The starting design is a 125-residue nanobody (VHH) for which modelling finds no reliable placement on its target, a RelE/ParE family toxin from a type II toxin-antitoxin system of Aequorivita.

Target sequence: MDFNLEFSREADIEFNTIDCFFCAIGVGARFHKDFHLQMMRIQSNPFQFQVRYGDIRIVHLKDFKYSIHYNVVNETITVLRILNQHQSY

Starting design: QVQLQESGGGLVQPGGSLRLSCAASGLIFNVVGYGWFRQAPGKEREFVAMIYPTGGDTDYADSVKGRFTISRDNGKNTVYLQMDSLKPEDTAVYYCAAQRELGRRDGRIRFYISWGQGTQVTVSS

Predicted complex (target, then binder):
């Protein structure tokens, strides 16, 4: 069971901004590992996380205060936003 | 496409060890991570371990830390999972996974995940 995963424009911008910040303070590799782990979890079973708003599901990073907001339509997972956990969505 | 073939599963007593192998072939140059996942009967598939091709960094689920070790063959496209101090709770079908990153030229990141067929691990007295 293969799900395609893509980023929205907002999520692309957010990922690059967050990645750049963490690389600048010396923890970029740790952020990448955490992010890719959560991405693999989403792709392994995108329905394991509850719908929170509309059709949006949320996964929290393990070691960083960020969350991945995504939905699933047919066989496509779309990462919609990557938001700091201090923000309400 | 990436093809993944697992091997090394079987029946083992508690406290025993097994080594799983996952041979990767096909278009592997854009793989950003290899992982092992497992699924016990009636349960959802869960993360076990991940290894990153660049740098060889690893990550583990808390339930297997200190007992399982993921590794890659240098220069070969094989990922291993060494499982020590096995418990009945480790009984599951173990799947190899490869996550590929595609499509950055159009400004959108896309990921595909390829799964193996799974190999059964049974830990029983």
């Amino acid at each position: 069971m293969d799900f395609n995963l893509e980023f929205s424009r907002e999520a692309d911008i957010e990922f690059n901004t967050i990645d750049c910040f963490f690389c600048a303070i010396g923890v970029g590799a740790r952020f990448h590992k955490d992010f890719h782990l959560q991405m693999m979890r989403i792709q392994s079973n995108p329905f394991q996380f509850q719908v929170r708003y509309g059709d949006i599901r949320i996964v929290h990073l393990k070691d960083f205060k960020y969350s991945i907001h995504y939905n699933v339509v047919n066989e496509t997972i779309t990462v919609l936003r990557i938001l700091n956990q201090h923000q309400s969505y | 496409q990436v093809q993944l073939q697992e091997s090394g599963g079987g029946l083992v007593q508690p406290g025993g060890s097994l080594r799983l192998s996952c041979a990767a072939s096909g278009l592997i140059f854009n793989v950003v991570g290899y992982g092992w996942f497992r699924q016990a009967p009636g349960k959802e598939r869960e993360f076990v371990a991940m290894i990153y091709p660049t740098g060889g960094d690893t990550d583990y689920a808390d339930s297997v830390k200190g007992r399982f070790t993921i590794s890659r063959d240098n220069g070969k496209n094989t990922v291993y999972l060494q499982m020590d101090s096995l418990k009945p709770e480790d009984t599951a079908v173990y799947y190899c996974a490869a996550q590929r990153e595609l499509g950055r030229r159009d400004g959108r990141i896309r990921f595909y995940i390829s799964w193996g067929q799974g190999t059964q691990v049974t830990v029983s007295s």

All structures and outcomes here come from computation, not experiment. Residues are numbered sequentially along each chain, not by an antibody scheme. Each trial modifies the working design, meaning the best so far, and is compared with it.

## Trial 1: D57W, R104N, R110M, F111Y

With D57W, R104N, R110M and F111Y, the binder is predicted to hold the target less firmly. The substitutions remove charges from CDR2 and CDR3 and add a hydroxyl to an aromatic ring. Neither version has a dependable pose, so contacts cannot explain the loss. The starting sequence remains the working design.

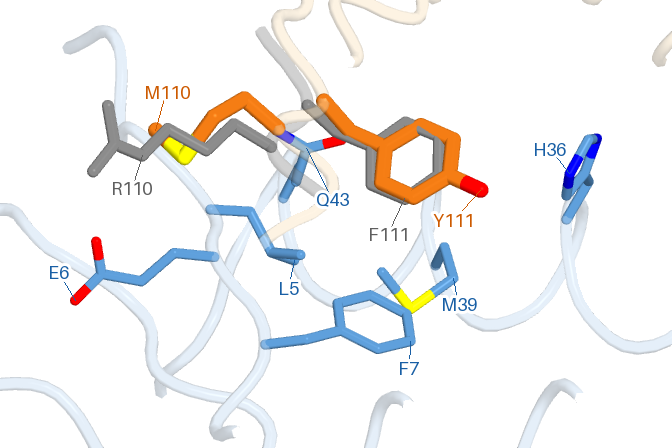
F111Y and R110M near target Leu5, Glu6, Phe7 and Met39, with old side chains gray, new ones orange and target residues blue. Throughout, dashed lines are the polar contacts of just the one model drawn; the text counts only contacts that most of the models share.

## Trial 2: I113N

When I113N is present, the binder's hold is expected to loosen. A hydrophobic CDR3 side chain becomes a polar amide, but the binder's placement stays uncertain and no particular contact can be blamed. Ile113 is kept.

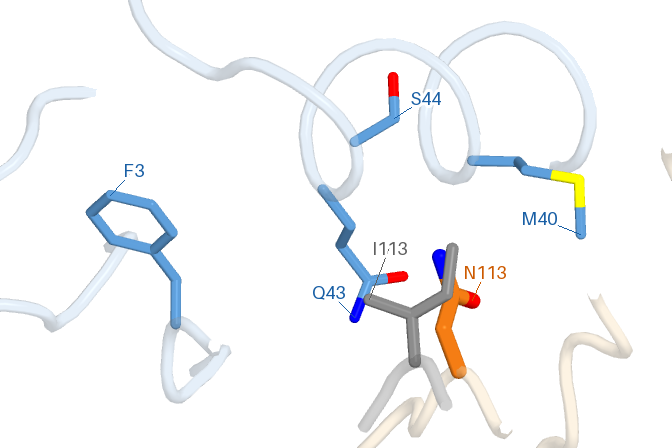
I113N beside target Phe3, Met40, Gln43 and Ser44.

## Trial 3: D57E, A97L

The variant carrying D57E and A97L shows a loss in computed affinity. It lengthens an acidic side chain in CDR2 and adds bulk at the base of CDR3. There is still no trustworthy interface to interpret, and both substitutions are dropped.

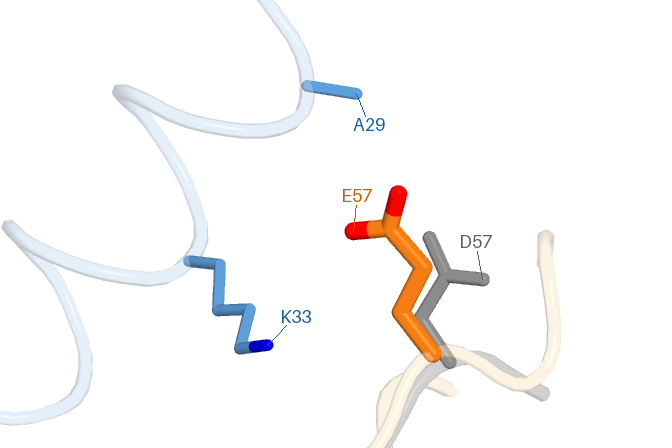
D57E with target Ala29 and Lys33.

## Trial 4: I109Q, F111T

With I109Q and F111T, the modelled binder grips the target less firmly. Two hydrophobic CDR3 residues turn polar without giving the complex a defined arrangement, which leaves the cause open. Neither is carried forward.

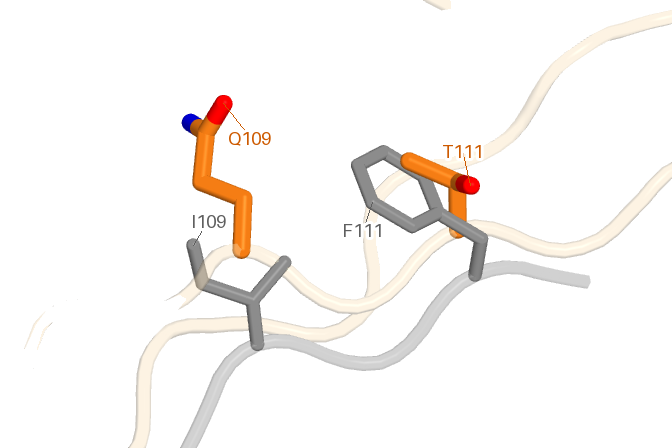
F111T and I109Q, with the old binder laid onto the new pose and no target residue near enough to draw.

## Trial 5: G35P, D57M, R104Y, R110K

Once G35P, D57M, R104Y and R110K are in place, the predicted hold loosens. Proline restricts the CDR1 backbone, while the other substitutions alter side chains in CDR2 and CDR3. Their effects cannot be separated, the pose is again unresolved, and the set is discarded.

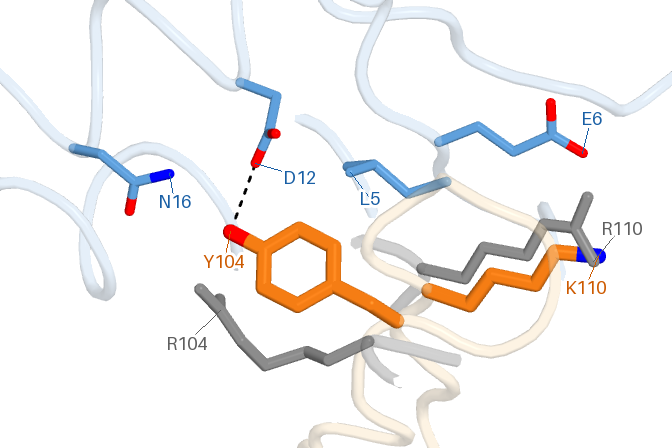
R110K and R104Y with target Leu5, Glu6, Asp12 and Asn16.

## Trial 6: I109K

Variant I109K shows a large gain in predicted affinity. The binder now takes a well-defined position, with Lys109 in CDR3 forming a backbone-to-backbone hydrogen bond to Phe7 on a target strand and packing against target Phe7 and Phe15.

Lysine offers a flexible hydrocarbon stretch that can lie against aromatic rings. Its positive tip may also suit the neighbourhood of target Asp12, although no salt bridge between them appears here. I109K enters the working design.

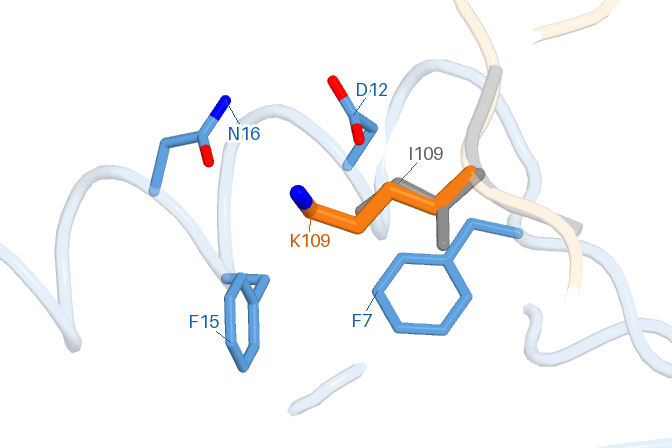
I109K among target Phe7, Asp12, Phe15 and Asn16.

## Trial 7: K109V

With K109V, the binder is predicted to hold the target far less firmly. The defined pose, with its hydrogen bond to target Phe7, is lost. Valine has the same backbone groups as lysine, so the side chain evidently matters. Like the original isoleucine, it is branched and wholly nonpolar, which seems a poor match for this site. Lys109 stays.

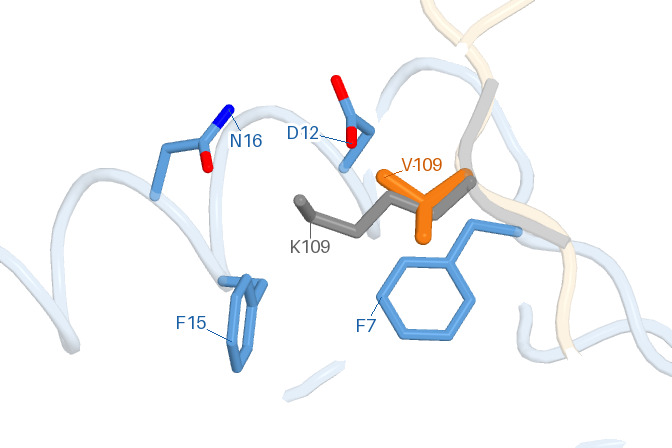
K109V among target Phe7, Asp12, Phe15 and Asn16.

## Trial 8: Y52E

When Y52E is present, the computed hold stays about the same. Binder Tyr52 in CDR2 hydrogen-bonds to the backbone of target Lys33 and rests against Lys33 and His36. Glutamate keeps both Lys33 interactions but loses His36, while binder Gln99 gains packing with target Met39. The aromatic ring thus appears dispensable, but with no clear benefit, Y52E is not adopted.

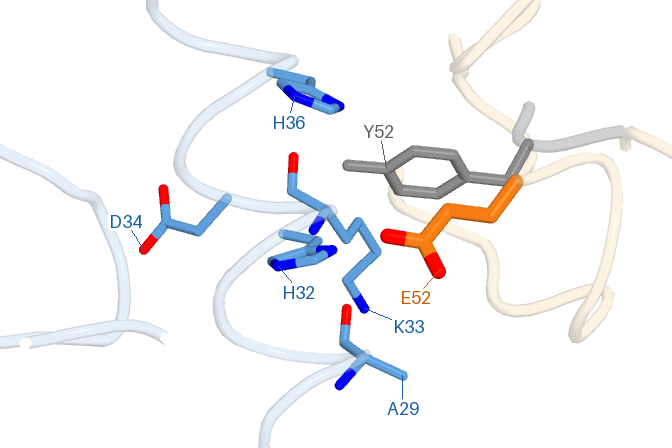
Y52E near target His32, Lys33, Asp34 and His36.

## Trial 9: Y52M, R104Y

The variant with Y52M and R104Y shows a large gain in modelled affinity. Binder Met52 gives up the hydrogen bond to target Lys33 but lies along His32 as well as Lys33 and His36, perhaps because a flexible chain follows the helix surface more closely. At binder position 104, a salt bridge to target Asp12 gives way to a hydrogen bond plus packing.

Elsewhere, binder Asp59 gains a salt bridge to target Lys33, binder Arg108 meets Glu6, and binder Met50 trades contact with Met40 for Lys33. Binder Phe111 loses touch with target His36. Both substitutions are carried forward, and neither can be credited alone.

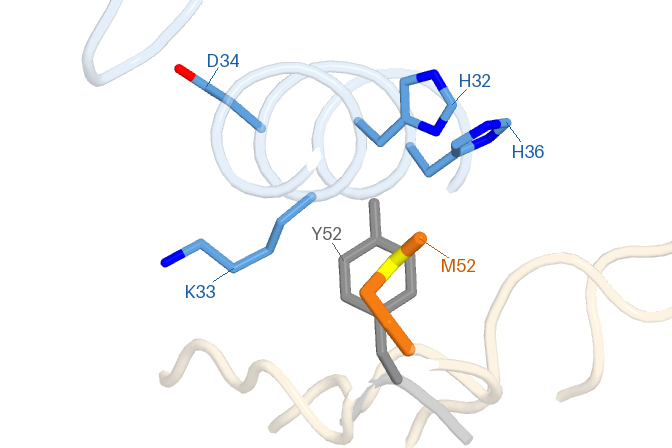
Y52M near target His32, Lys33, Asp34 and His36.

## Trial 10: G35Q, Q99L, Y104F, G107D

With G35Q, Q99L, Y104F and G107D, the binder is expected to hold the target much less firmly, and it can no longer be placed reliably. Leucine cannot reproduce the hydrogen bonds from binder Gln99 to target His36 and Gln43, and phenylalanine lacks the hydroxyl that Tyr104 can offer target Asp12. The two glycines, which only graze target Met40 and Arg9, also acquire side chains. Any of these could contribute, and none is kept.

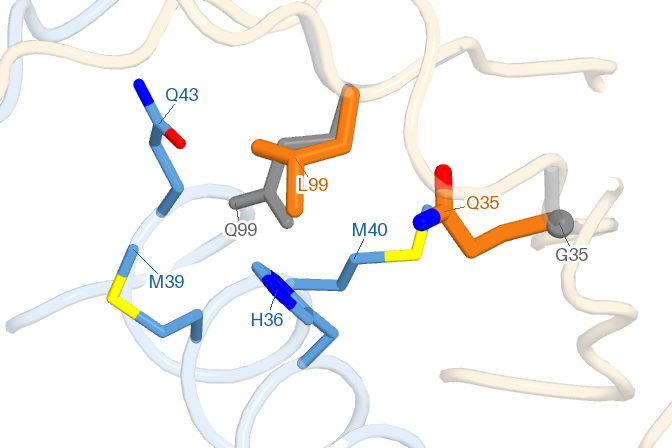
Q99L and G35Q, with the variant laid onto the earlier design's pose beside target His36, Met39, Met40 and Gln43.

## Trial 11: K109R, I113A

Once K109R and I113A are introduced, the predicted hold loosens. Arg109 keeps the backbone bond to target Phe7 and adds aromatic packing, a salt bridge to Asp12 and a hydrogen bond to Asn16. Ala113 still touches target Gln43 but cannot reach Met40 as isoleucine does, and the bridge from binder Asp59 to target Lys33 disappears. Such losses may outweigh what arginine adds, though neither substitution is tested alone. The working design is unchanged.

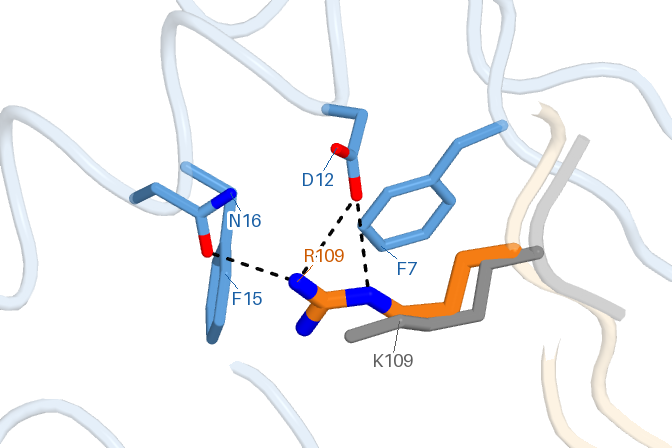
K109R with target Phe7, Asp12, Phe15 and Asn16.

## Trial 12: G35I, Q99L

The variant combining G35I and Q99L shows a large loss in computed affinity. As in trial 10, enlarging binder Gly35 while removing the Gln99 amide leaves no credible pose. The lost hydrogen bonds to target His36 and Gln43 are one plausible cause, and crowding near target Met40 is another. Both substitutions are rejected.

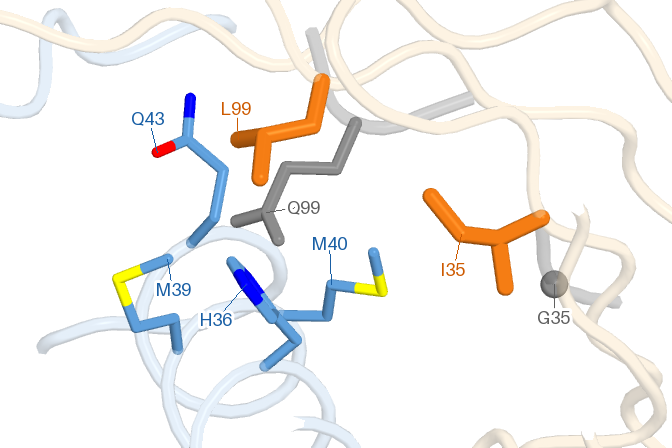
Q99L and G35I with target His36, Met39, Met40 and Gln43.

## Trial 13: I28L, E101D, F111Y, Y112R

With I28L, E101D, F111Y and Y112R, the binder is predicted to hold the target more firmly. Tyr111 preserves the backbone pairing with target Leu5 and the packing against Leu5, Phe7 and Met39. It adds contact with His36 and loses a backbone hydrogen bond to Gln43. Arg112 leaves target Asp2, the hydrogen-bond partner of the old tyrosine, and bonds to Asn4 while still lying against it.

Binder positions 28 and 101 make no consistent target contact before or after, and binder Asp59 comes close to the like-charged target Asp63. The contacts point toward positions 111 and 112, but no substitution is isolated. All four join the working design.

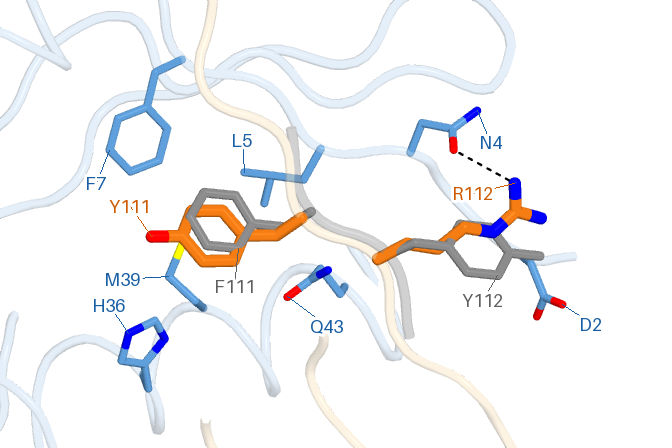
F111Y and Y112R with target Asp2, Asn4, Leu5, Phe7, His36 and Met39.

## Trial 14: T58S

Provided T58S is the only substitution, the modelled hold remains much as it is. This CDR2 residue hydrogen-bonds to target Lys33 through its backbone, which serine does too, so threonine's methyl group seems to matter little. The working design retains Thr58.

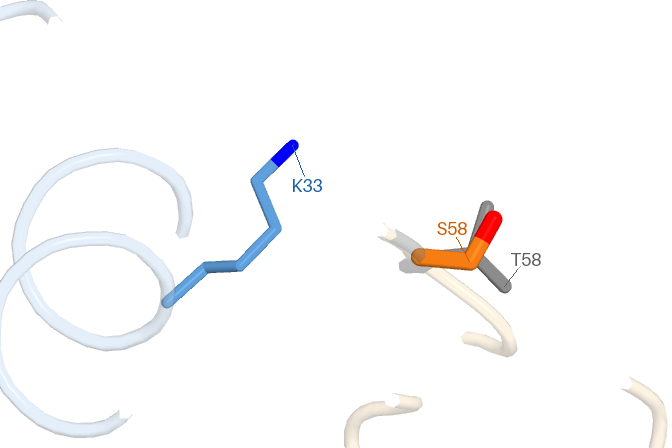
T58S beside target Lys33.

## Trial 15: Y34A, K109T, Y111F, R112Q

The variant with Y34A, K109T, Y111F and R112Q shows a loss in predicted affinity. Local contacts largely survive: Thr109 pairs with target Phe7 and adds a hydrogen bond to Asp12, Phe111 keeps the same partners, and Ala34 skims Met40 as the tyrosine does. Gln112 still bonds to target Asn4 but no longer packs against it.

Further away, binder Phe47 parts from target Arg41, and both the Asp59 bridge to target Lys33 and the Tyr104 hydrogen bond to target Asp12 vanish. This suggests a subtle shift across the interface. The set is dropped.

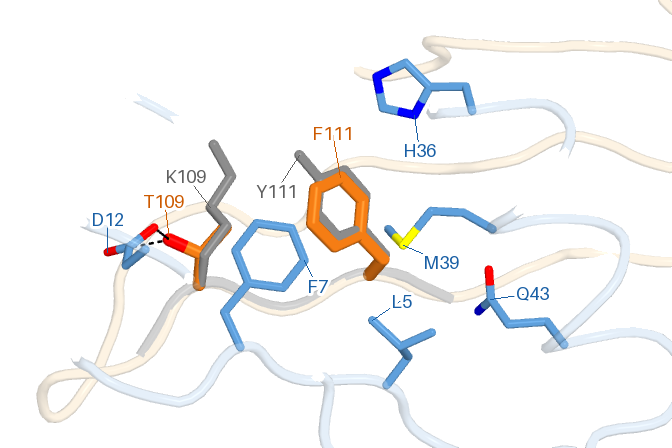
Y111F and K109T with target Leu5, Phe7, Asp12, His36 and Met39.

## Trial 16: D59Q, A97G, Y104V, Y111L

With D59Q, A97G, Y104V and Y111L, the binder holds the target less firmly in the model. Neutral Gln59 avoids the like charge of target Asp63 but forfeits salt bridges to Lys33 and Lys62, and the short Val104 loses target Asp12. Leu111 keeps the partners of the tyrosine, and position 97 remains only marginally in touch with target Met40. Binder positions 59 and 104 are therefore the likelier sources of the loss. Nothing is carried forward.

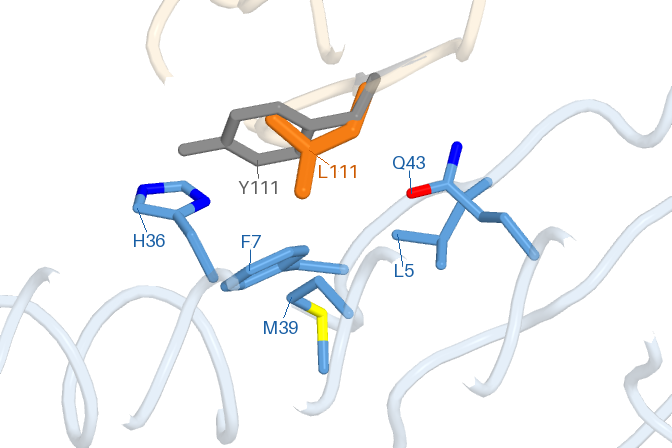
Y111L among target Leu5, Phe7, His36, Met39 and Gln43.

## Trial 17: K109D

When K109D is present, the hold is expected to loosen sharply. The backbone at binder position 109 now pairs with target Leu5 instead of Phe7, a slip along the strand. CDR2 is disturbed as well: Met52 loses target His32, and Asp59 loses its Lys33 salt bridge and Leu37 packing. New contacts, including binder Tyr111 against target Phe35, do not compensate. Repulsion between the new carboxylate and target Asp12 could drive the shift. Lys109 is retained.

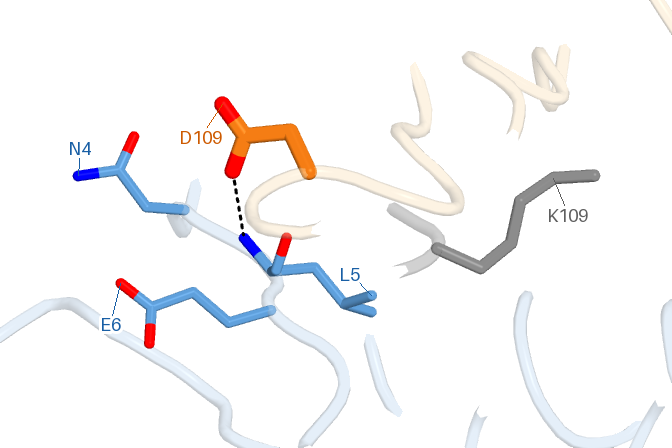
K109D, with the old binder laid onto the new pose beside target Asn4, Leu5 and Glu6.

## Trial 18: V32I, Y104F, Y111F, R112M

The variant bearing V32I, Y104F, Y111F and R112M shows a large loss in modelled affinity. Phe104 loses the hydrogen bond to target Asp12 and hardly reaches it, while Met112 lies against target Asn4 without bonding to it. Phe111 exchanges packing on target His36 for a backbone bond to Gln43, and Ile32 meets His36 just as valine does.

Packing with target Arg41 and His32 and the salt bridge to Lys33 also go. Removing several hydrogen-bonding groups at once may unsettle the wider interface. The working design stands.

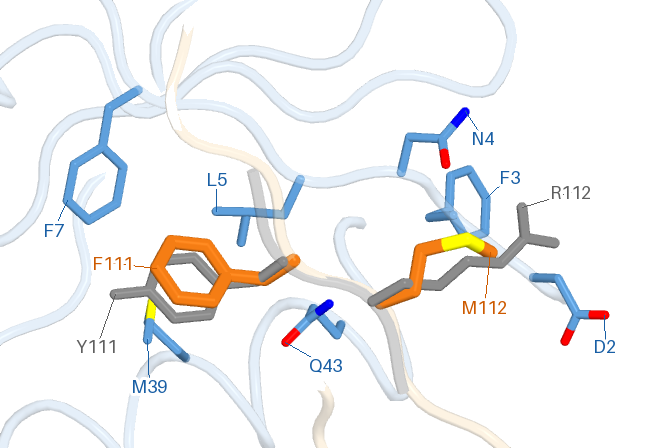
Y111F and R112M with target Asn4, Leu5, Phe7, Met39 and Gln43.

## Trial 19: G33E, G35Y, D59S, Y104L

With G33E, G35Y, D59S and Y104L, the binder is predicted to hold the target less firmly. In CDR1, Glu33 gains a hydrogen bond to target His32 and Tyr35 settles against Leu37 and Met40, so bulk at position 35 need not abolish the pose. However, Ser59 loses the salt bridges to target Lys33 and Lys62, Leu104 leaves Asp12, and some packing with target His36, Leu37 and Arg41 is lost. New bridges from binder Asp57 to target Lys33 and binder Lys109 to target Asp12 apparently do not make up the difference, and the set is not adopted.

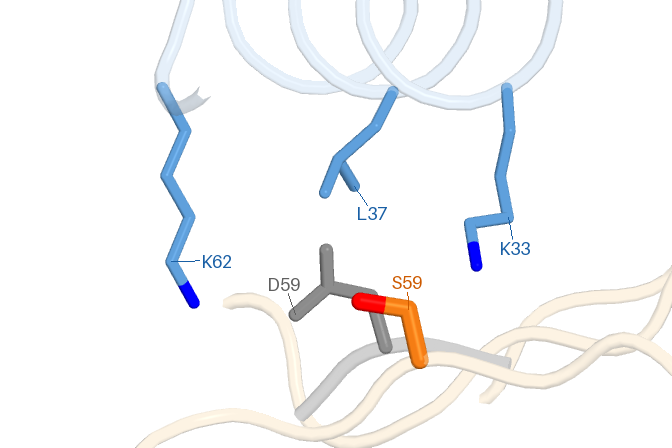
D59S with target Lys33, Leu37 and Lys62.

## The final design and what the target wants

The best design overall comes from trial 13 and carries I28L, Y52M, E101D, R104Y, I109K, F111Y and Y112R. Its interface is modelled with confidence, and its predicted binding is far stronger than that of the start.

Final design: QVQLQESGGGLVQPGGSLRLSCAASGLLFNVVGYGWFRQAPGKEREFVAMIMPTGGDTDYADSVKGRFTISRDNGKNTVYLQMDSLKPEDTAVYYCAAQRDLGYRDGRKRYRISWGQGTQVTVSS

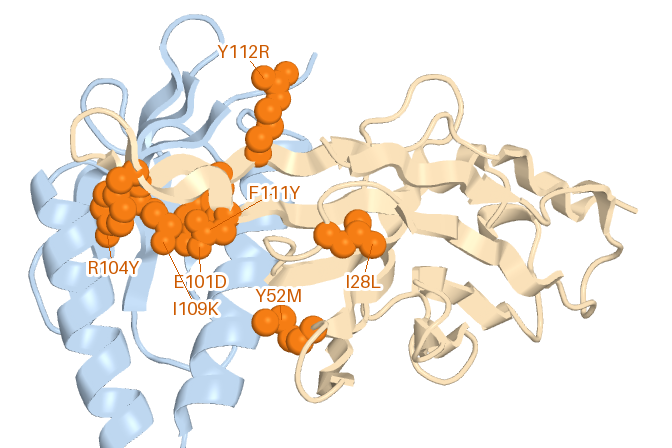
The whole final complex, with the target pale blue, the binder pale orange and side chains that differ from the start as orange spheres.

The predictions favor a CDR3 that pairs with the target's strand, joining the backbones of binder positions 109 and 111 to target Phe7 and Leu5. Lysine at 109 is the best-supported choice, since isoleucine, valine and aspartate each fare far worse in direct comparisons. Arginine and threonine preserve the pairing but appear only in losing combinations. Position 111 suits a large side chain that packs between strand and helix, with tyrosine in the best design. Combined substitutions also suggest keeping hydrogen-bonding side chains nearby: Tyr104 for target Asp12 and Arg112 for target Asn4.

Along the target helix from His32 to Ser44, the models favor nonpolar packing from binder Val32, Met50, Met52 and Ile113, supported by framework Phe37, Phe47 and Trp115. Polar contacts complete this surface, with binder Gln99 bonding to target Gln43 and binder Asp59 bridging target Lys33 and Lys62. Binder position 58 acts through its backbone and accepts serine or threonine.

The predictions disfavor combinations that make binder positions 99, 104 or 112 purely nonpolar, neutralize Asp59 or shrink Ile113, and they disfavor asparagine at 113 on its own. New local contacts are a poor guide when they come at the expense of either the strand pairing or the hold on the helix.